Biochemist: The target is a Sel1 repeat family protein from Prevotellaceae: MKNLWRTFFGFSDNGADETFAQALERAKHLLEINNYEDACRVLKYAEKYGNAEGMYQYGWCCWRGTGVVEDAVKAVRLWQKAASMGYQPAIRRCESIKDFIASIQ

The starting binder is a nanobody, numbered sequentially along its chain: EVQLVESGGGLVQPGGSLRLSCAASDYTSGIVFTGWYRQAPGKGREFVAAILSSGSTYYADSVKGRFTISRDNSKNTVYLQMNSLRAEDTAVYYCAALLRDDPDSMYWGQGTQVTVSS

Backbone model:
Amino acid sequence: MKNLWRTFFGFSDNGADETFAQALERAKHLLEINNYEDACRVLKYAEKYGNAEGMYQYGWCCWRGTGVVEDAVKAVRLWQKAASMGYQPAIRRCESIKDFIASIQ
Amino acid sequence: EVQLVESGGGLVQPGGSLRLSCAASDYTSGIVFTGWYRQAPGKGREFVAAILSSGSTYYADSVKGRFTISRDNSKNTVYLQMNSLRAEDTAVYYCAALLRDDPDSMYWGQGTQVTVSS
């Protein structure tokens, strides 16, 4: 099966396939420099690869509309899934907005 | 920091109408969600209606068909039109908002009393 990261992000310096964890670190740097479009090209696959931190970060992109069209409902879905996997920042975020979450379910 | 000011509460007879307003100091580019919640004496806080920046609206089943939420973007104000009011609608009504860039919490207004009594 082809590694989709080769299509979007290329190879590591030595030509080996890049893992999602490695791509995520690049995406986080891209977020820091406001390159939301390139960051979201990685982050949109976080759920496919079961990466809770990536889902959390992509949730923020959906919430803010940075690199993707704003979608608060999708942001909540991503945060809830990351929280179900034990990711503490997502657990805290979901608790802090629990009344909002209840209103859209 | 955002501030929410509710107005429009009061005393009304059953079957009557009121319109609540929620004016926000933080302008439209910063608010993702505005919602109305209510709390009757001796009960927990209950969701009433909400509007998202996308324009999507949500209603509690108990108010669907009687209440309408709307937004005037030019005034950064959200309205709750309450028709066919019933005694069980008596509560303090709170406006709440979530911001695009604020990392933490819902912001709440101070509340406005709605009393439905014959």
């Amino acid at each position: 099966m082809k590694n989709l990261w080769r299509t979007f992000f290329g190879f590591s310096d030595n030509g080996a396939d890049e893992t999602f964890a490695q791509a995520l670190e690049r995406a986080k740097h891209l977020l820091e420099i406001n390159n939301y479009e390139d960051a979201c090209r990685v982050l949109k696959y976080a759920e496919k690869y079961g990466n809770a931190e990536g889902m959390y970060q992509y949730g923020w992109c959906c919430w803010r509309g940075t690199g993707v069209v704003e979608d608060a409902v999708k942001a909540v879905r991503l945060w809830q899934k990351a929280a179900s996997m034990g990711y503490q920042p997502a657990i805290r975020r979901c608790e802090s907005i629990k009344d909002f979450i209840a209103s859209i379910q | 920091e955002v501030q929410l000011v509710e107005s429009g509460g009061g005393l009304v007879q059953p079957g009557g109408s009121l319109r609540l307003s929620c004016a926000a100091s933080d302008y439209t580019s910063g608010i993702v969600f505005t919602g109305w919640y209510r709390q009757a004496p001796g009960k927990g806080r209950e969701f009433v209606a909400a509007i998202l920046s996308s324009g999507s609206t949500y209603y509690a089943d108990s108010v669907k068909g009687r209440f309408t939420i709307s937004r005037d973007n030019s005034k950064n104000t959200v309205y709750l039109q309450m028709n066919s009011l019933r005694a069980e609608d008596t509560a303090v009504y709170y406006c709440a908002a979530l911001l695009r860039d604020d990392p933490d919490s819902m912001y709440w207004g101070q509340g406005t009393q709605v009393t439905v009594s014959s």

Where does it sit?

Structural biologist: On a mostly helical surface, where the target offers hydrophobic W63, I97, F100 and I104 among charged R64, E70, R93 and D99. All three CDRs and some framework residues make contact. Every structure here is computed, and every effect comes from comparing predicted interfaces, not from measurement.

Biochemist: What does M106Y do in the binder's CDR3?

Structural biologist: Predicted affinity rises. Methionine rests only against target D99. Tyrosine lies against target I97, D99 and F100 and hydrogen-bonds to the F100 backbone, which probably outweighs a lost contact between binder F33 and target S103. This variant becomes the reference, the best design so far, on which we build.

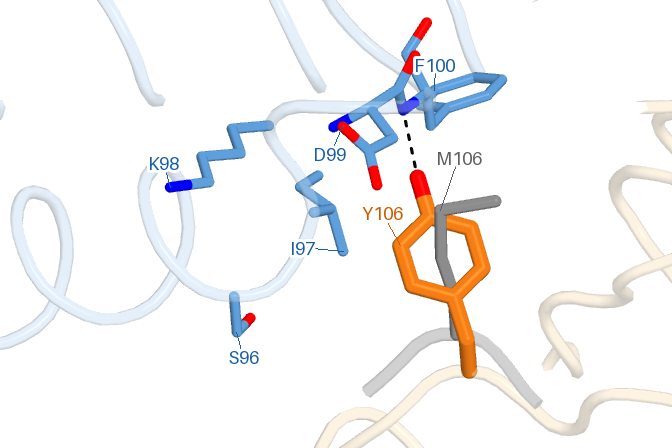
M106Y near target I97, D99 and F100, with the old side chain gray, the new one orange and target residues blue. In every panel, a dashed line is a polar contact in that particular model; the discussion ignores those that don't recur across predictions.

Biochemist: And R100E, also in CDR3?

Structural biologist: Predicted affinity falls steeply. Arginine forms a salt bridge with target E70, lies against R64 and bonds to W63 through its backbone. With glutamate, no reliable pose emerges, plausibly because two negative charges would face each other. Arginine stays.

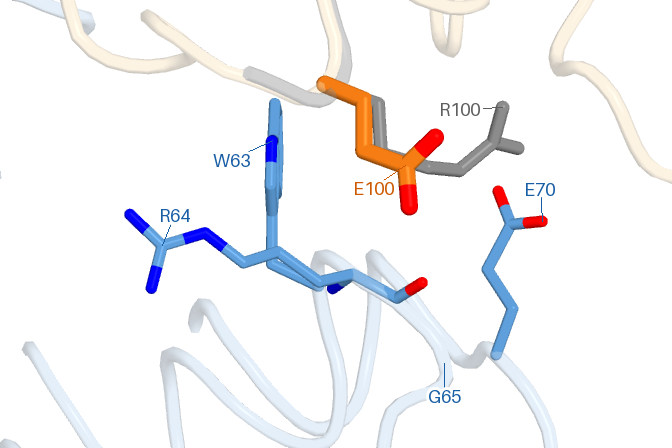
R100E laid onto the earlier design's pose, with target W63, R64 and E70.

Biochemist: What about S53K in CDR2?

Structural biologist: It lowers predicted affinity. Serine hydrogen-bonds to target E70, while lysine lies against it and forms a salt bridge. Binder F33 also regains target S103, so the contacts don't explain the decline. Perhaps the long, flexible chain is costly to hold in place. We keep serine.

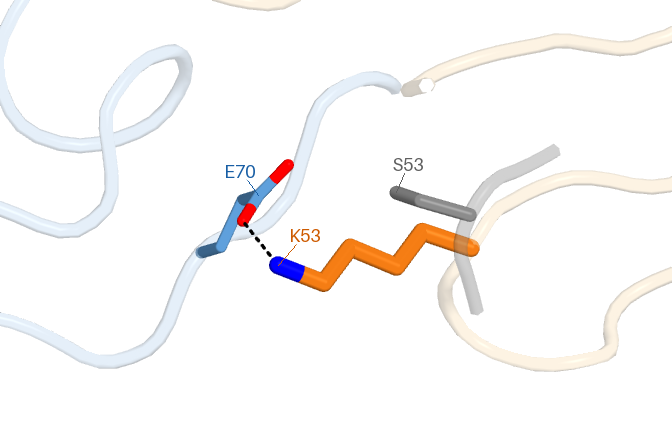
S53K beside target E70.

Biochemist: Back in CDR3, L99N?

Structural biologist: There is a large fall in predicted affinity. Leucine's backbone hydrogen-bonds to target W63, whereas asparagine only grazes that residue. Since the lost bond belongs to the main chain, I suspect the leucine side chain helps shape the loop. It stays.

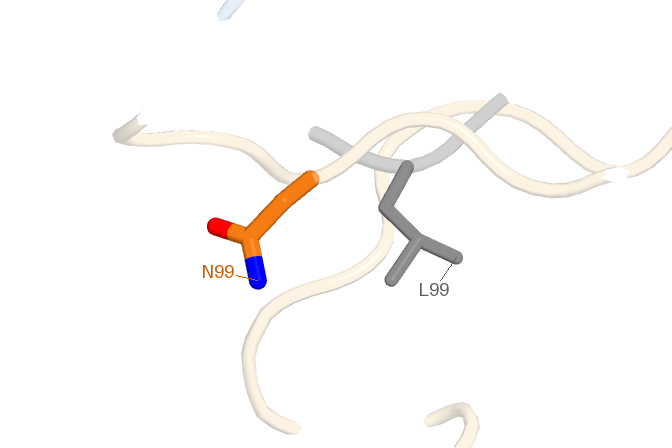
L99N, with no target residue close enough to be drawn.

Biochemist: How does D101W fare in that loop?

Structural biologist: Predicted affinity goes up. Aspartate hardly reaches target R64 in the reference, while tryptophan settles against R64 and T66. A broad ring can suit arginine's flat, charged end. Binder R100 gains a backbone bond to target R64, and binder R45 a salt bridge to target D99, though binder Y106 stops resting on target F100. This is the new reference.

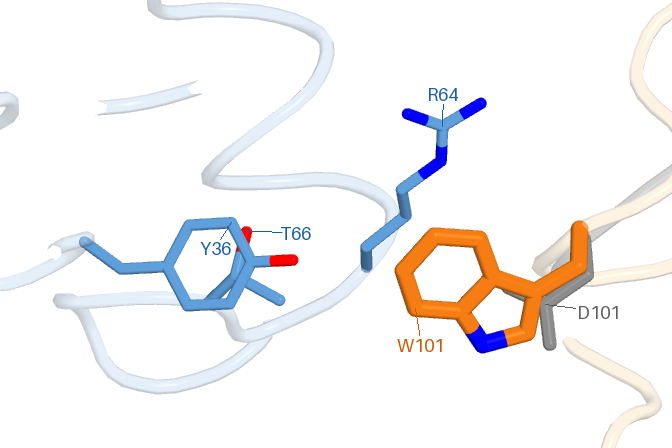
D101W with target Y36, R64 and T66.

Biochemist: Suppose we combine F33Y in CDR1 with P103N in CDR3?

Structural biologist: Together they raise predicted affinity. Tyrosine keeps phenylalanine's contact with target F100 and adds a hydrogen bond to S103. Asparagine keeps proline's contact with target W60 and backbone bond to R93, and adds a hydrogen bond to R64. Binder Y106 also gains a bond to the target's D99 backbone. Either swap could be responsible, and both enter the reference.

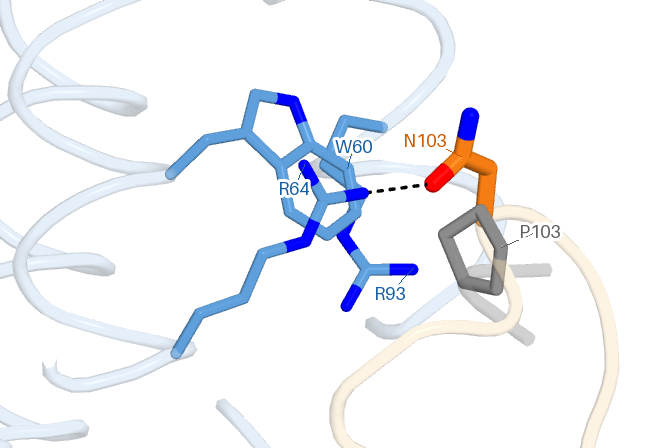
P103N with target W60, R64 and R93.

Biochemist: What happens with R100Y in CDR3?

Structural biologist: Predicted affinity drops. Tyrosine lies against target W63, R64 and E70 and retains its own backbone bond to R64. It loses arginine's salt bridge with E70 and side-chain bond to the R64 backbone. Alongside the glutamate result, this suggests that positive charge matters here, and arginine remains.

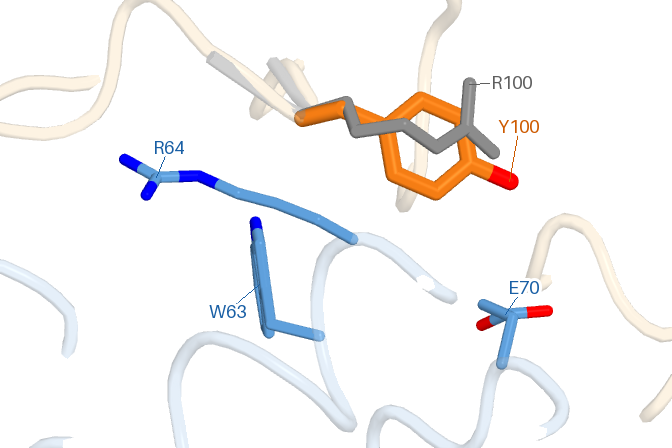
R100Y with target W63, R64 and E70.

Biochemist: And W101D, restoring the original CDR3 residue?

Structural biologist: Down goes predicted affinity. Tryptophan's contacts with target R64 and T66 vanish, and aspartate finds no stable partner despite the nearby positive charge. The backbone bond from binder R100 also shifts from target R64 to W63. We keep the ring, which may help position its neighbor.

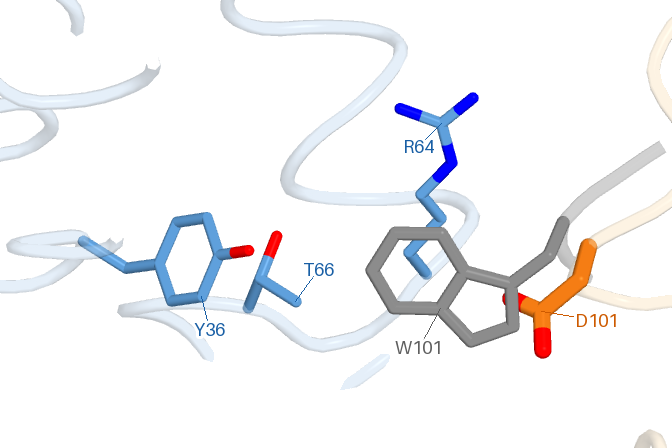
W101D with target Y36, R64 and T66.

Biochemist: What does S53T do in CDR2?

Structural biologist: Predicted affinity holds about level. Threonine preserves serine's hydrogen bond to target E70 and also nestles against it. The extra methyl seems tolerated without being useful, so the reference keeps serine.

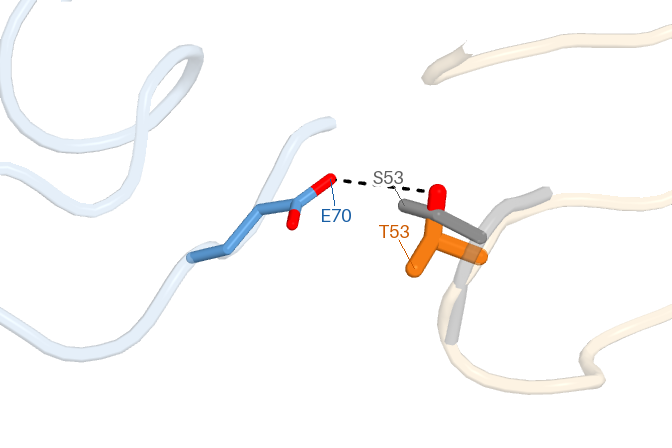
S53T beside target E70.

Biochemist: What about N103P with Y106M, both reversions in CDR3?

Structural biologist: The pair lowers predicted affinity. Proline touches target W60 and W63 but lacks asparagine's bonds to R64 and R93. Methionine merely brushes target D99 and F100, where tyrosine bonds to the backbone of both and of I97. A new salt bridge from binder D104 to target R93 apparently cannot compensate. The decline fits the earlier gain from M106Y, but the two effects can't be separated. Neither swap is kept.

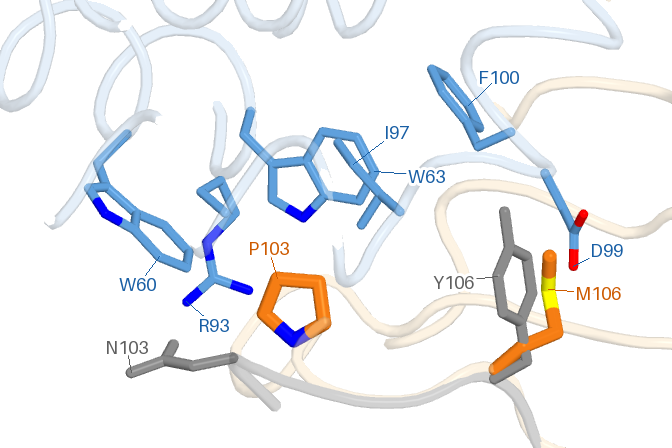
N103P and Y106M with target W60, W63, R93, I97, D99 and F100, the old binder laid onto the new pose.

Biochemist: And L98G with W101L, in the same loop?

Structural biologist: Predicted affinity falls sharply, and the variant has no dependable pose. In the reference, binder L98 sits against target W63, I97 and F100, and binder W101 covers target R64 and T66. Glycine would leave a hydrophobic gap and loosen the loop, while leucine offers less surface than tryptophan. I can't apportion the loss, and the reference stands.

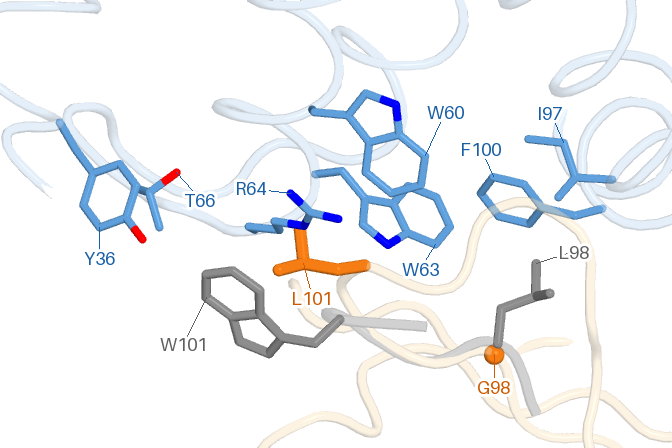
L98G and W101L laid onto the earlier design's pose, with target W63, R64, T66, I97 and F100.

Biochemist: How about S53I in CDR2?

Structural biologist: That brings a fall in predicted affinity. Isoleucine touches target E70 but cannot make serine's hydrogen bond. Taken with lysine and threonine, it suggests that this position prefers a small side chain bearing a hydroxyl. Serine stays.

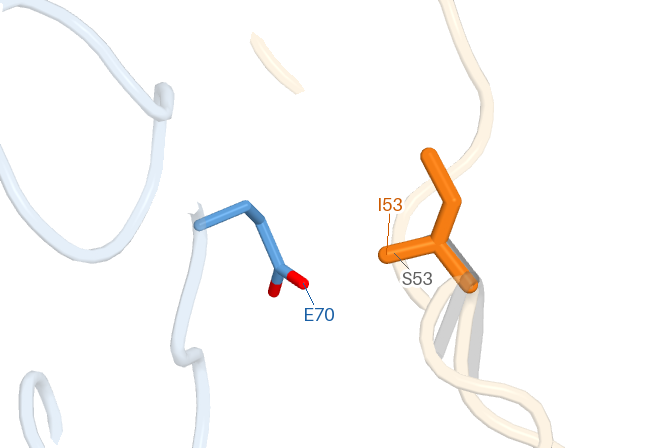
S53I beside target E70.

Biochemist: What comes of Y58I in CDR2 together with R100E in CDR3?

Structural biologist: Predicted affinity plunges. Tyrosine rests on target I104 and arginine pairs with target E70, but the variant cannot be placed with confidence. R100E alone does similar damage on an earlier reference, so we learn little about isoleucine at 58. Both swaps are discarded.

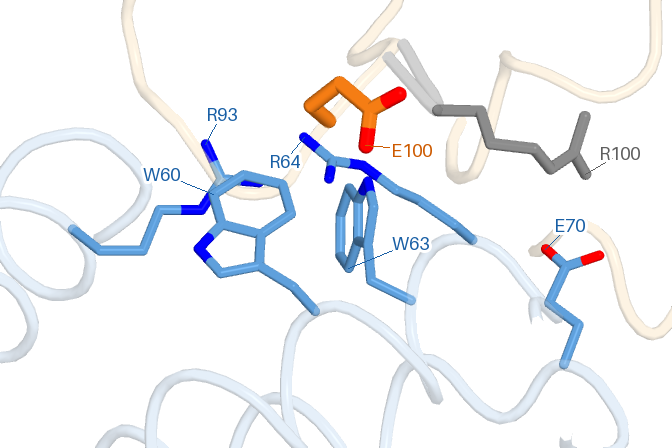
R100E laid onto the earlier design's pose, with target W63, R64 and E70.

Biochemist: And N103Y with Y106L in CDR3?

Structural biologist: Predicted affinity is essentially unchanged. Tyrosine at 103 keeps target W60 and the backbone bond to R93, but loses the bond to R64. Leucine at 106 gives up tyrosine's hydrogen bonds and only skims target S96, I97, D99 and F100. Binder D104 gains a backbone bond to target R93. The contacts don't readily explain the tie, though one swap may offset the other. The reference stays as it is.

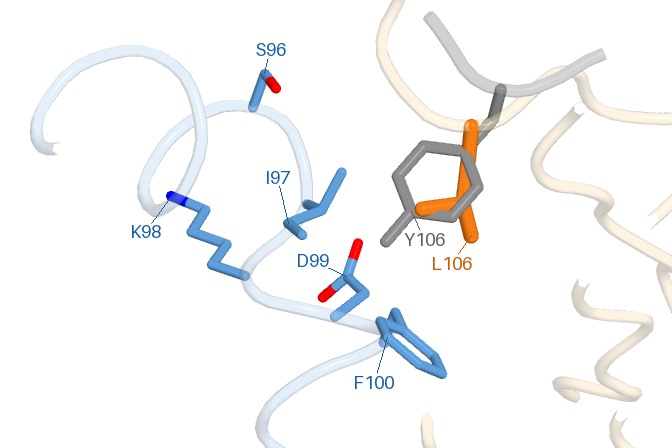
Y106L with target S96, I97, D99 and F100.

Biochemist: What about Y58F in CDR2 plus W101I in CDR3?

Structural biologist: Predicted affinity declines. Phenylalanine rests on target I104 just as tyrosine does, but isoleucine makes no lasting contact in place of tryptophan's with target R64 and T66. Binder R100 loses its own backbone bond to target R64, and binder N103 loses target W60 and its bond to R64. That points toward position 101, although the pair can't prove it. We adopt neither.

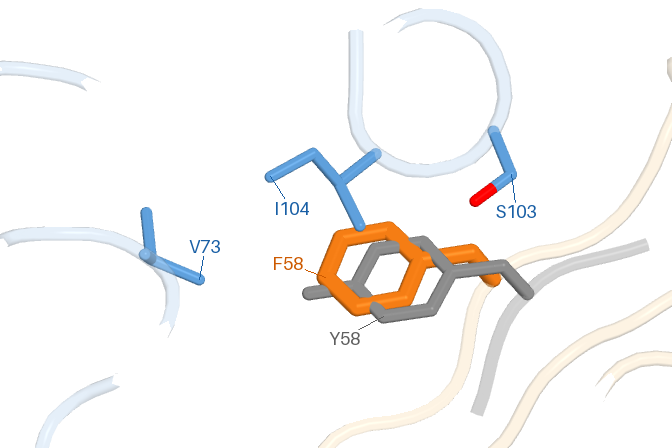
Y58F with target V73, S103 and I104.

Biochemist: And Y58W in CDR2?

Structural biologist: It leaves predicted affinity about where it is. Tyrosine contacts target I104, while tryptophan also reaches V73 and S103, and binder L52 picks up target A72. The broader contact brings no clear benefit, so tyrosine stays.

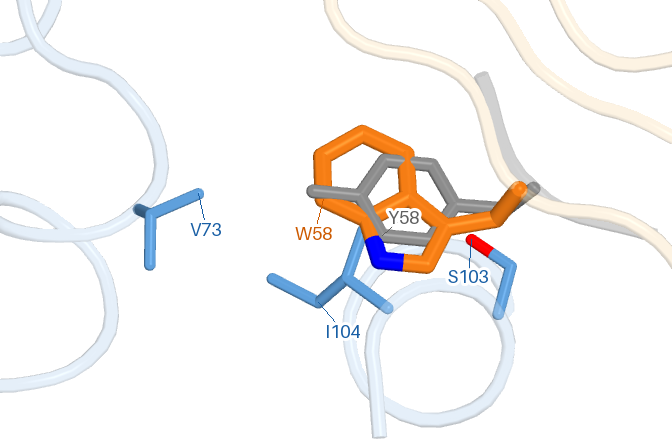
Y58W with target V73, S103 and I104.

Biochemist: Which design comes out best overall?

Structural biologist: The reference carrying F33Y, D101W, P103N and M106Y. Its predicted affinity is far above the starting design's, and its interface is modelled with confidence: EVQLVESGGGLVQPGGSLRLSCAASDYTSGIVYTGWYRQAPGKGREFVAAILSSGSTYYADSVKGRFTISRDNSKNTVYLQMNSLRAEDTAVYYCAALLRWDNDSYYWGQGTQVTVSS

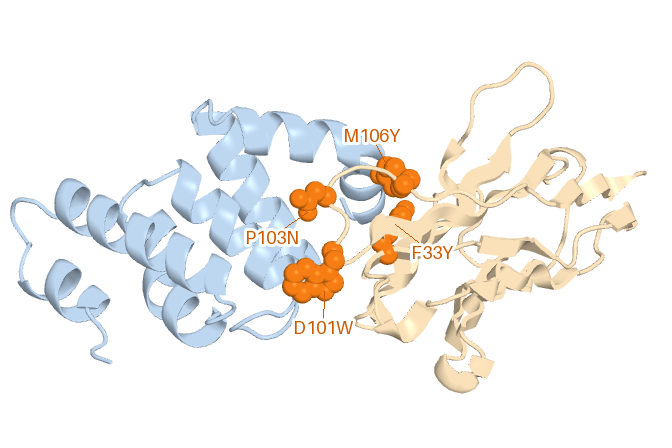
The whole final complex, with the target pale blue, the binder pale orange and side chains that differ from the start as orange spheres.

Biochemist: So what does this target want from a binder?

Structural biologist: The predictions favor an interface carried largely by CDR3. Binder L98 covers the target's hydrophobic W63, I97 and F100, and leucine at 99 probably supports the loop. Position 100 favors arginine, paired with target E70, and 101 a broad aromatic ring against target R64 and T66. Tyrosine at 106 beats methionine, though leucine ties when accompanied by tyrosine at 103. Binder Y33 and N103 add hydrogen bonds, but their benefit appears only as a pair. In CDR2, serine or threonine suits 53, and tyrosine or tryptophan suits 58.

The predictions argue against negative charge at binder 100, asparagine at 99, aspartate at 101, lysine or isoleucine at 53, and shrinking 98 and 101 together. Extra contacts alone do not reliably raise predicted affinity.